# A two-helix minibinder on an STY0301 family protein

The surface this binder covers is a set of strands bordered by loops and small stretches of helix. It offers exposed backbone, patches of aliphatic and aromatic side chains, and a cluster of arginines. It belongs to our target, an STY0301 family protein from Phreatobacter sp.

Target sequence: MTRRGALAFATLAAIALSGESAAAQQTVTCPLRMTTTAARVADPAAVAGFDRLIGHEGDSQSWLNGVAVYAGTVTAEGLIAGTPRGRRQLDWTLDGQREVFVACLYEGGIVLSRGVGKARSCSAAFIRSTEPGAAHWGLQSGQFNCR

The binder has 71 residues, arranged as two helices joined by a long, aspartate-rich loop.

Starting binder: NSFERMIRAFLKKLRQMLDYIKALANGEVDDDDDDDDDDDDIDEDVQFWIKQFYANKRLFLRLLREEQQQQ

Predicted structure:
Amino acid sequence: MTRRGALAFATLAAIALSGESAAAQQTVTCPLRMTTTAARVADPAAVAGFDRLIGHEGDSQSWLNGVAVYAGTVTAEGLIAGTPRGRRQLDWTLDGQREVFVACLYEGGIVLSRGVGKARSCSAAFIRSTEPGAAHWGLQSGQFNCR
Amino acid sequence: NSFERMIRAFLKKLRQMLDYIKALANGEVDDDDDDDDDDDDIDEDVQFWIKQFYANKRLFLRLLREEQQQQ
Repeated sequence: MTRRGALAFATLAAIALSGESAAAQQTVTCPLRMTTTAARVADPAAVAGFDRLIGHEGDSQSWLNGVAVYAGTVTAEGLIAGTPRGRRQLDWTLDGQREVFVACLYEGGIVLSRGVGKARSCSAAFIRSTEPGAAHWGLQSGQFNCR
Repeated sequence: NSFERMIRAFLKKLRQMLDYIKALANGEVDDDDDDDDDDDDIDEDVQFWIKQFYANKRLFLRLLREEQQQQ
């Protein structure tokens, strides 16, 4: 009814939205594997949404074997090791002031990385594959959530 | 120098990961937010973390080489 009541509600909603700044998170899922030749992706649609491929002469197929996060620049100095949490999770605490990049690491030294903005935190979860012989990570293994 | 500090900081993080892997292998890791699959066993989790450890070590060393080649 009153506009002052609406402003007070909007102020409380703004505080709630500030407390929910983490709700604007980005999710990045690493492909479980890829087929490459001469450091090129055989199926570009399988890796849509990634900014960069870094590799060397690869085999016909490479499996995901790790994850990483960079803050600021994609350099040794920017590389941040995650803190393990539980049996299949990693966490990164970030400063919210530097551009953050997530990276999917593959056999043969292939790296897919993508910027996710000035995130204040990231987590990665690993989900095991149910495929026989693929007792590594599932389809959504190496899934980042950054906010 | 800043190069040595960067290497020492990363080696510290690698050591923390090794300590975690040892704790995991000894059944000492807290499962506070995992959805356990009864088909999963501790050896598979340990193998994953070993791969994670080496993948990050290789990446760090590669980046160091690339940065020195840019001098």

Helix 2 supplies most of the contacts, running from the target's arginines (R87, R88 and R128) across the strands to target T75 and A76. Helix 1 follows the target segment from A76 to G86.

Every structure and binding effect here is computed and would need testing at the bench. Each mutant is compared with the parent, the best design so far. Replacements are always in the binder.

## The middle and end of helix 2

The likely effect of F48L is that predicted binding gets much weaker. In the parent, binder F48 rests against target F126 and W137. The mutant has no reliable placement on the target, so we can only infer that the smaller leucine fits these aromatic neighbours poorly. The starting design remains the parent.

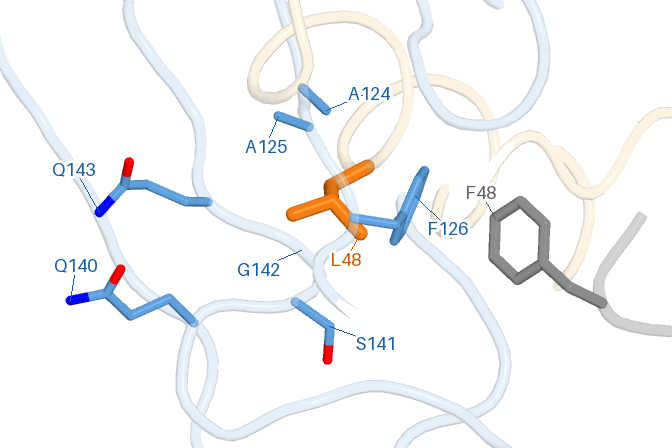
F48L overlaid on the parent's pose near target F126 and Q140, with the old side chain gray, the new one orange and target residues blue. Here and below, any dashes link polar atoms that lie close in one sampled model; the text goes by what most predictions agree on, which may be fewer bonds.

With Q52E in place, the binder is predicted to bind far worse. Binder Q52 lies against target V67 and hydrogen-bonds to its backbone. Glutamate has nearly the same shape, but its side chain cannot donate a hydrogen bond and its charge is costly to bury. That may be why no convincing complex emerges, and Q52 stays.

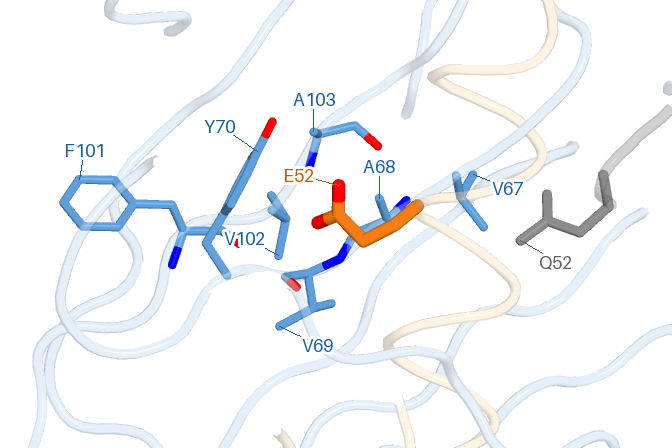
Q52E overlaid on the parent's pose, near target V67, A68 and Y70.

As I read the prediction, K13I, L63I and E67Q together are a loss for binding. Binder I13 adds target L79 to the lysine's contact with A81, I63 trades target A76 for V74, and Q67 retains the hydrogen bond to the backbone of target A76. Binder L59 also shifts from target L79 to Y70. No single replacement can be blamed, and none is kept.

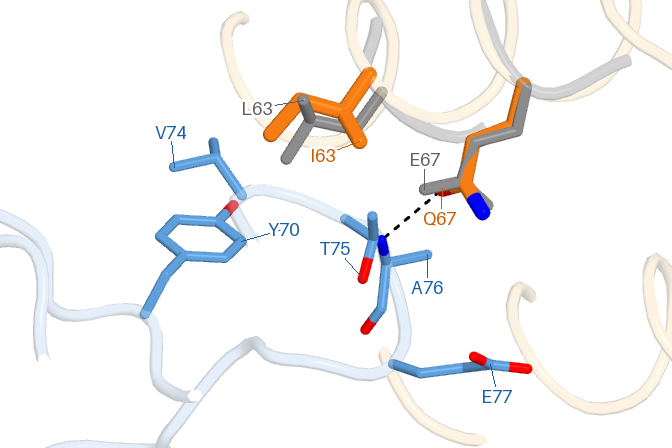
L63I and E67Q beside target Y70, V74, T75 and A76.

Adding E67I to the binder should leave predicted binding about the same. Binder E67 leans on target T75 and A76 and hydrogen-bonds to the A76 backbone, whereas isoleucine only grazes A76 and E77. Either that bond is worth little, or new contacts elsewhere, such as binder W49 with target F126, compensate. The parent is unchanged.

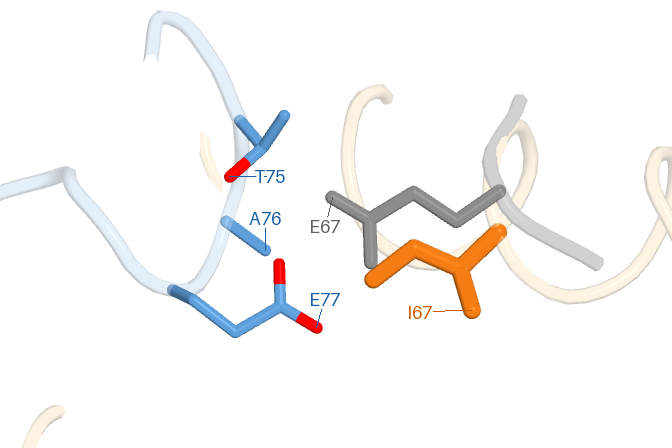
E67I next to target T75, A76 and E77.

## The acidic loop and the start of helix 2

The expected effect of D34N is that binding gets neither stronger nor weaker. Neither side chain at this loop position holds a lasting contact with the target, which probably explains why removing the charge matters so little. Binder Y20 picks up a contact with target G86, but the mutant is not carried forward.

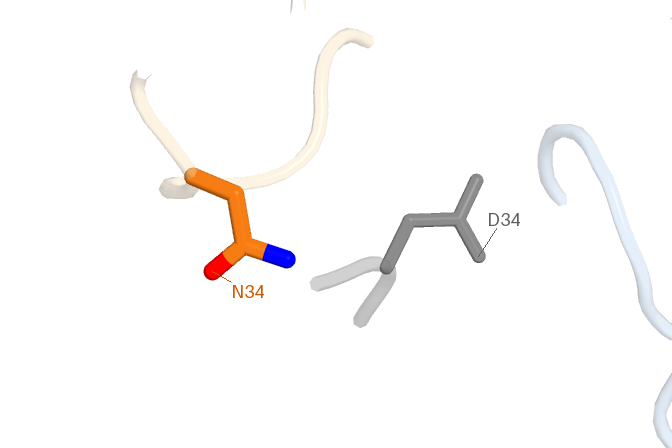
D34N with the parent overlaid on the mutant's pose, and no target residue near enough to draw.

Once E44K is in place, the modelled binder binds far worse. Binder E44 forms a salt bridge with target R128, while the mutant finds no dependable binding position. Reversing the charge presumably turns attraction into repulsion in this arginine-rich region. We keep E44.

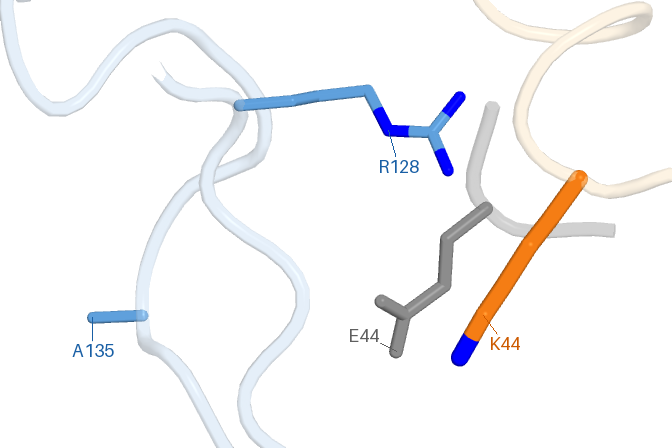
E44K with target R128 and A135.

The way I see it, F48Y is a large loss for predicted binding. Tyrosine adds only a hydroxyl to the ring that sits against target F126 and W137, yet the bound arrangement becomes uncertain. Taken with F48L, this suggests a site that wants a ring but cannot accommodate a polar tip. F48 stays.

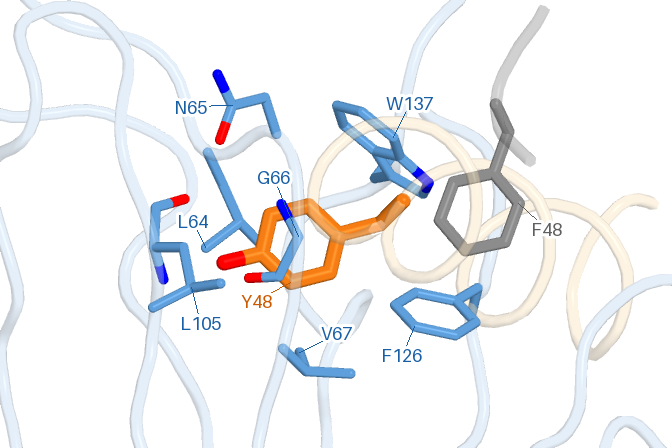
F48Y overlaid on the parent's pose among target N65, V67, F126 and W137.

## Around target L79 and Y70

Introducing N56Y is expected to make little difference to binding. On helix 2, N56 hydrogen-bonds to the backbone of target V67. Tyrosine instead lies against target L79 and A81, while binder F10 loses its own contact with L79. The gains and losses may simply cancel, and the parent stands.

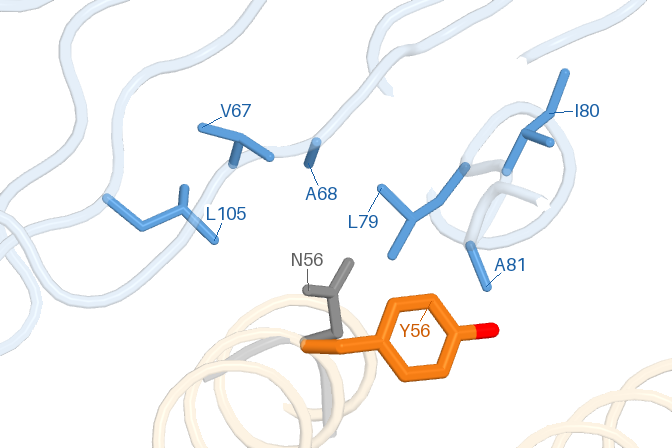
N56Y near target V67, L79 and A81.

The predicted effect of K13E is weaker binding. This helix 1 position touches target A81 with either side chain. Binder L59 moves from target L79 and L105 to Y70 and V111, but the contacts do not clearly explain the loss. One possibility is that a carboxylate sits poorly near the backbone carbonyls of the target loop. The replacement is dropped.

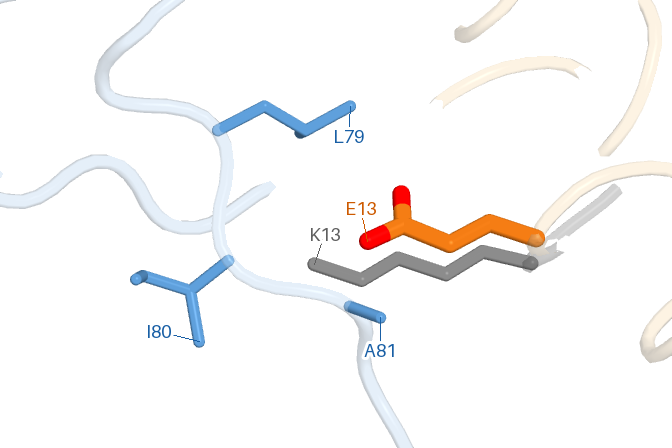
K13E beside target L79, I80 and A81.

With D41N, L59F and L63R in place, the binder plausibly binds worse, according to the prediction. Binder N41 settles against target R128, and F59 spreads over target I54, Y70, V74, L105 and V111. Binder R63 gives up the leucine's packing on target Y70, T75 and A76, hydrogen-bonds to the V74 backbone, and approaches target R52. Repulsion between those arginines may outweigh the added packing, though the replacements are not tested separately. All three are set aside.

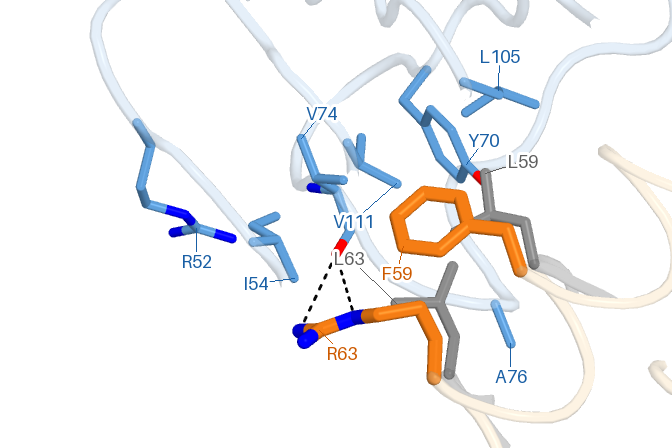
L59F and L63R with target R52, I54, Y70, V74, L105 and V111.

## Helix 2 across the strands

I read W49E as a large loss for computed binding. Binder W49 nestles among target P84, R87, R88, Q89 and L90 and hydrogen-bonds to the R87 backbone. The mutant cannot be placed with confidence. Despite the nearby arginines, this spot seems to need the broad surface and hydrogen-bond donor of an indole, and glutamate offers neither. W49 stays.

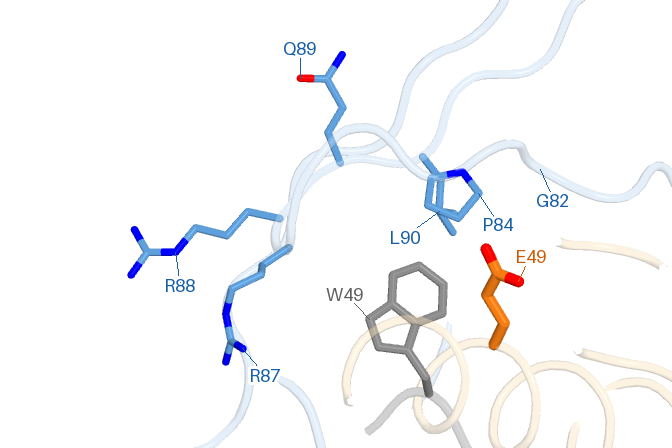
W49E among target P84, R87, R88, Q89 and L90.

Adding K51R, A55E and N56R should make binding much weaker, the prediction says. In the parent, K51 contacts target N65, H136 and W137, A55 fits against target N65 and L105, and N56 bonds to the backbone of target V67. No trustworthy complex is obtained for the mutant. Crowding a charged side chain into the alanine's space could be responsible, but so could either arginine. None is kept.

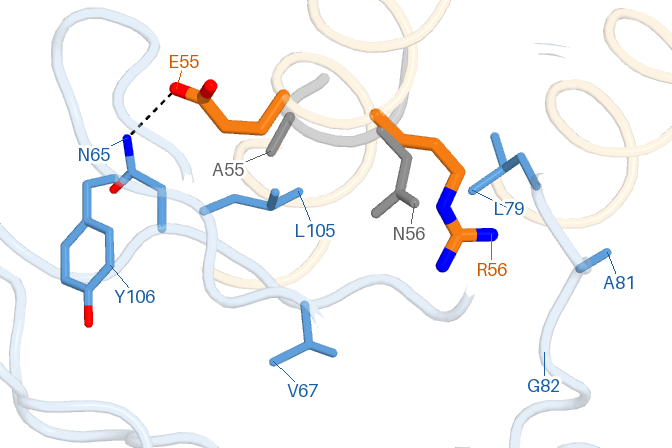
N56R and A55E near target N65, V67, L79 and L105.

The likely effect of D34E, D40E and F48N together is a steep fall in predicted binding. Binder D34 and D40 have no stable target partners in the parent, whereas F48 has target F126 and W137. The mutant's placement is unresolved. Losing the ring is the natural suspect given F48L and F48Y, although this mutant does not isolate it. The parent stays.

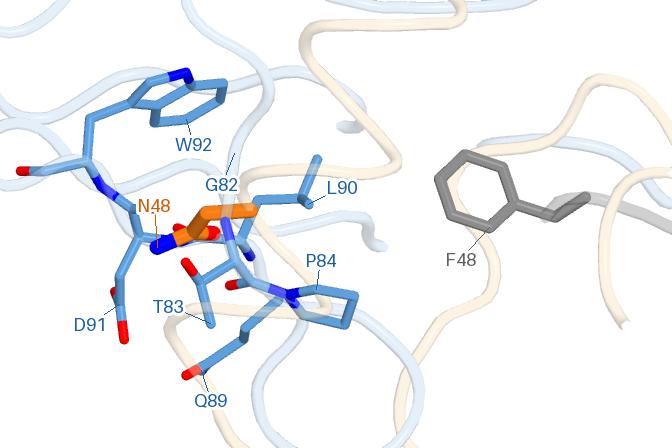
F48N overlaid on the parent's pose, with target P84, Q89, L90 and W92 among the residues drawn.

With K51S in place, the binder is expected to bind about as well as before. Serine loses the lysine's hydrogen bond to target H136, but still touches W137 and bonds to the backbone of target N65. A long, positive side chain therefore seems dispensable here. With no clear gain, K51 is retained.

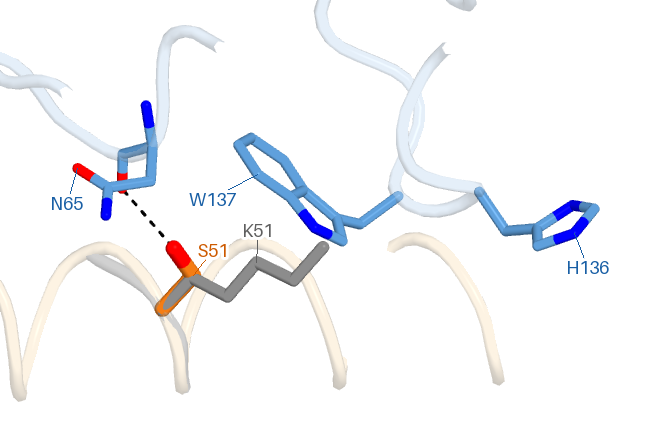
K51S with target N65, H136 and W137.

## The two helices beside target A81 and L105

The way I see it, K13Y is a gain for predicted binding. Where lysine touches only target A81, tyrosine covers both L79 and A81 and hydrogen-bonds to the backbone of target G82. Binder L59 shifts onto target Y70 and V111, but it does so with K13E too, so that shift is an unlikely explanation. More probably the ring and its hydroxyl suit a loop offering both nonpolar surface and free backbone. This mutant becomes the parent.

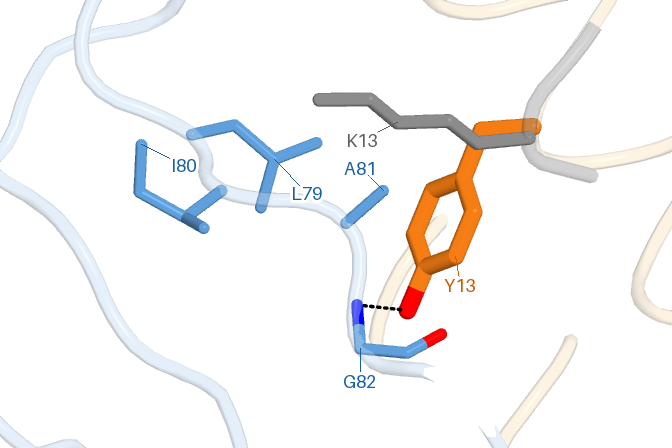
K13Y beside target L79, A81 and G82.

Adding L59Q to this parent should make modelled binding tighter. Binder L59 now rests on target Y70 and V111, whereas glutamine lies against L105, and binder F48 gains a contact with target Q140. These changes offer no clear reason for the gain, though a partly exposed site might welcome a polar amide. Q59 is carried forward with Y13.

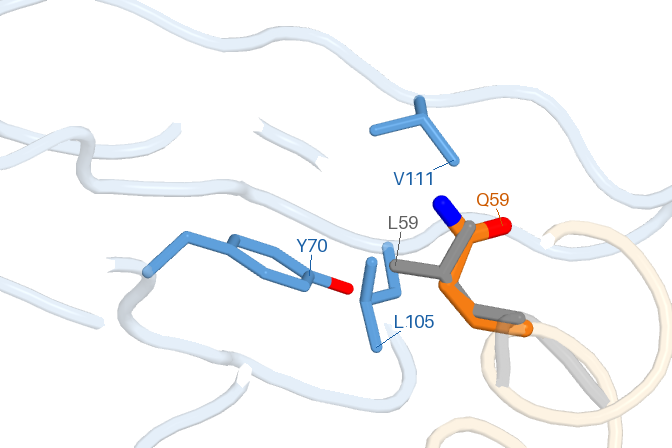
L59Q with target Y70, L105 and V111.

## Along the target's arginines

The computed effect of K12A, D31A and D35E together is stronger binding. Binder position 12 has no persistent target contact before or after, and position 31 only brushes the target. In contrast, E35 reaches target G86, R87 and Q89 and hydrogen-bonds to the backbone of R87 and R88, where the shorter aspartate has no regular partner.

Elsewhere, binder Q16 and V29 gain hydrogen bonds to target G82 and R87 respectively, and binder D32 meets target R85, while binder D45 loses its salt bridge to target R87. The longer side chain at 35 may anchor the loop, but the credit belongs to the set. All three replacements enter the parent.

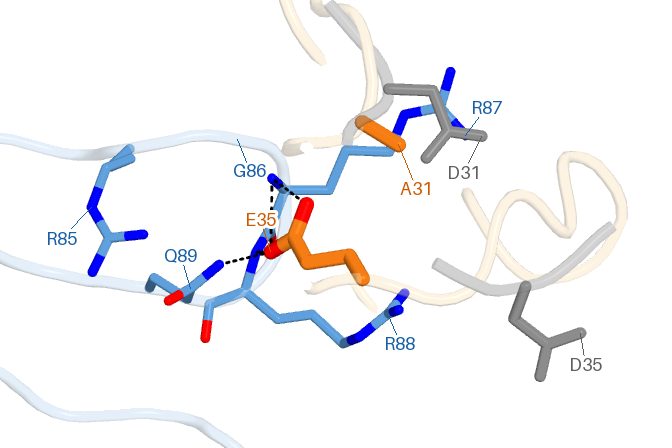
D35E and D31A along target R85 to Q89, with the parent overlaid on the mutant's pose.

With D45N in place, predicted binding is about the same. Asparagine still lies against target R88 but gives up the salt bridges to R88 and R128 and a hydrogen bond to target Q140. The acidic loop may compensate, since binder D40 now pairs with target R88 and binder D34 bonds to target Q89. D45 is retained.

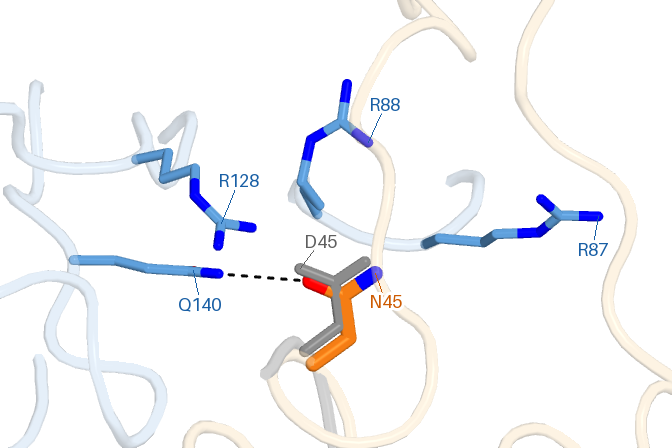
D45N among target R87, R88, R128 and Q140.

## The whole interface

The best design carries K12A, K13Y, D31A, D35E and L59Q, and is predicted to bind far better than the starting binder, with a confidently modelled interface.

Final binder: NSFERMIRAFLAYLRQMLDYIKALANGEVDADDDEDDDDDDIDEDVQFWIKQFYANKRQFLRLLREEQQQQ

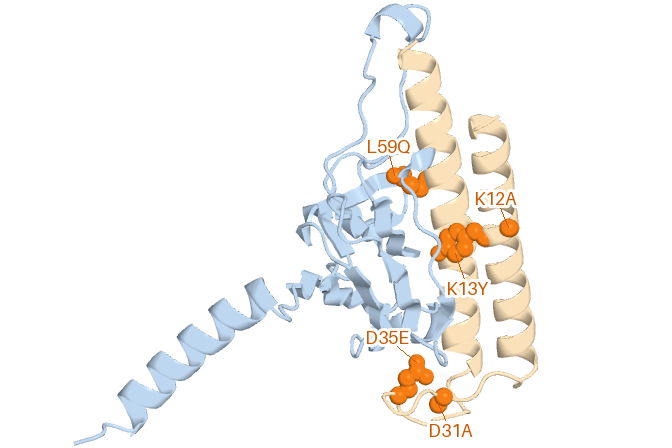
The final complex, with the target pale blue, the binder pale orange and the side chains that differ from the start as orange spheres.

The predictions favor a binder built around four positions on helix 2. These are an acid at 44 facing target R128, phenylalanine at 48 against target F126, tryptophan at 49 over target P84 and L90, and a neutral glutamine at 52 bonding to the backbone of target V67.

Around that core, they favor tyrosine at binder position 13 along target L79 to G82, and glutamine at 59 beside target L105. They also favor an acidic loop that engages target R85 to Q89, as seen when E35 comes with A12 and A31. Binder positions 34, 45, 51, 56 and 67 each tolerate the one replacement tried there alone.

The predictions argue against a positive charge at binder position 44, glutamate at 13, 49 or 52, and even close substitutes for F48. Charged side chains at binder positions 55 and 63 also deserve caution, although that evidence comes only from combined replacements.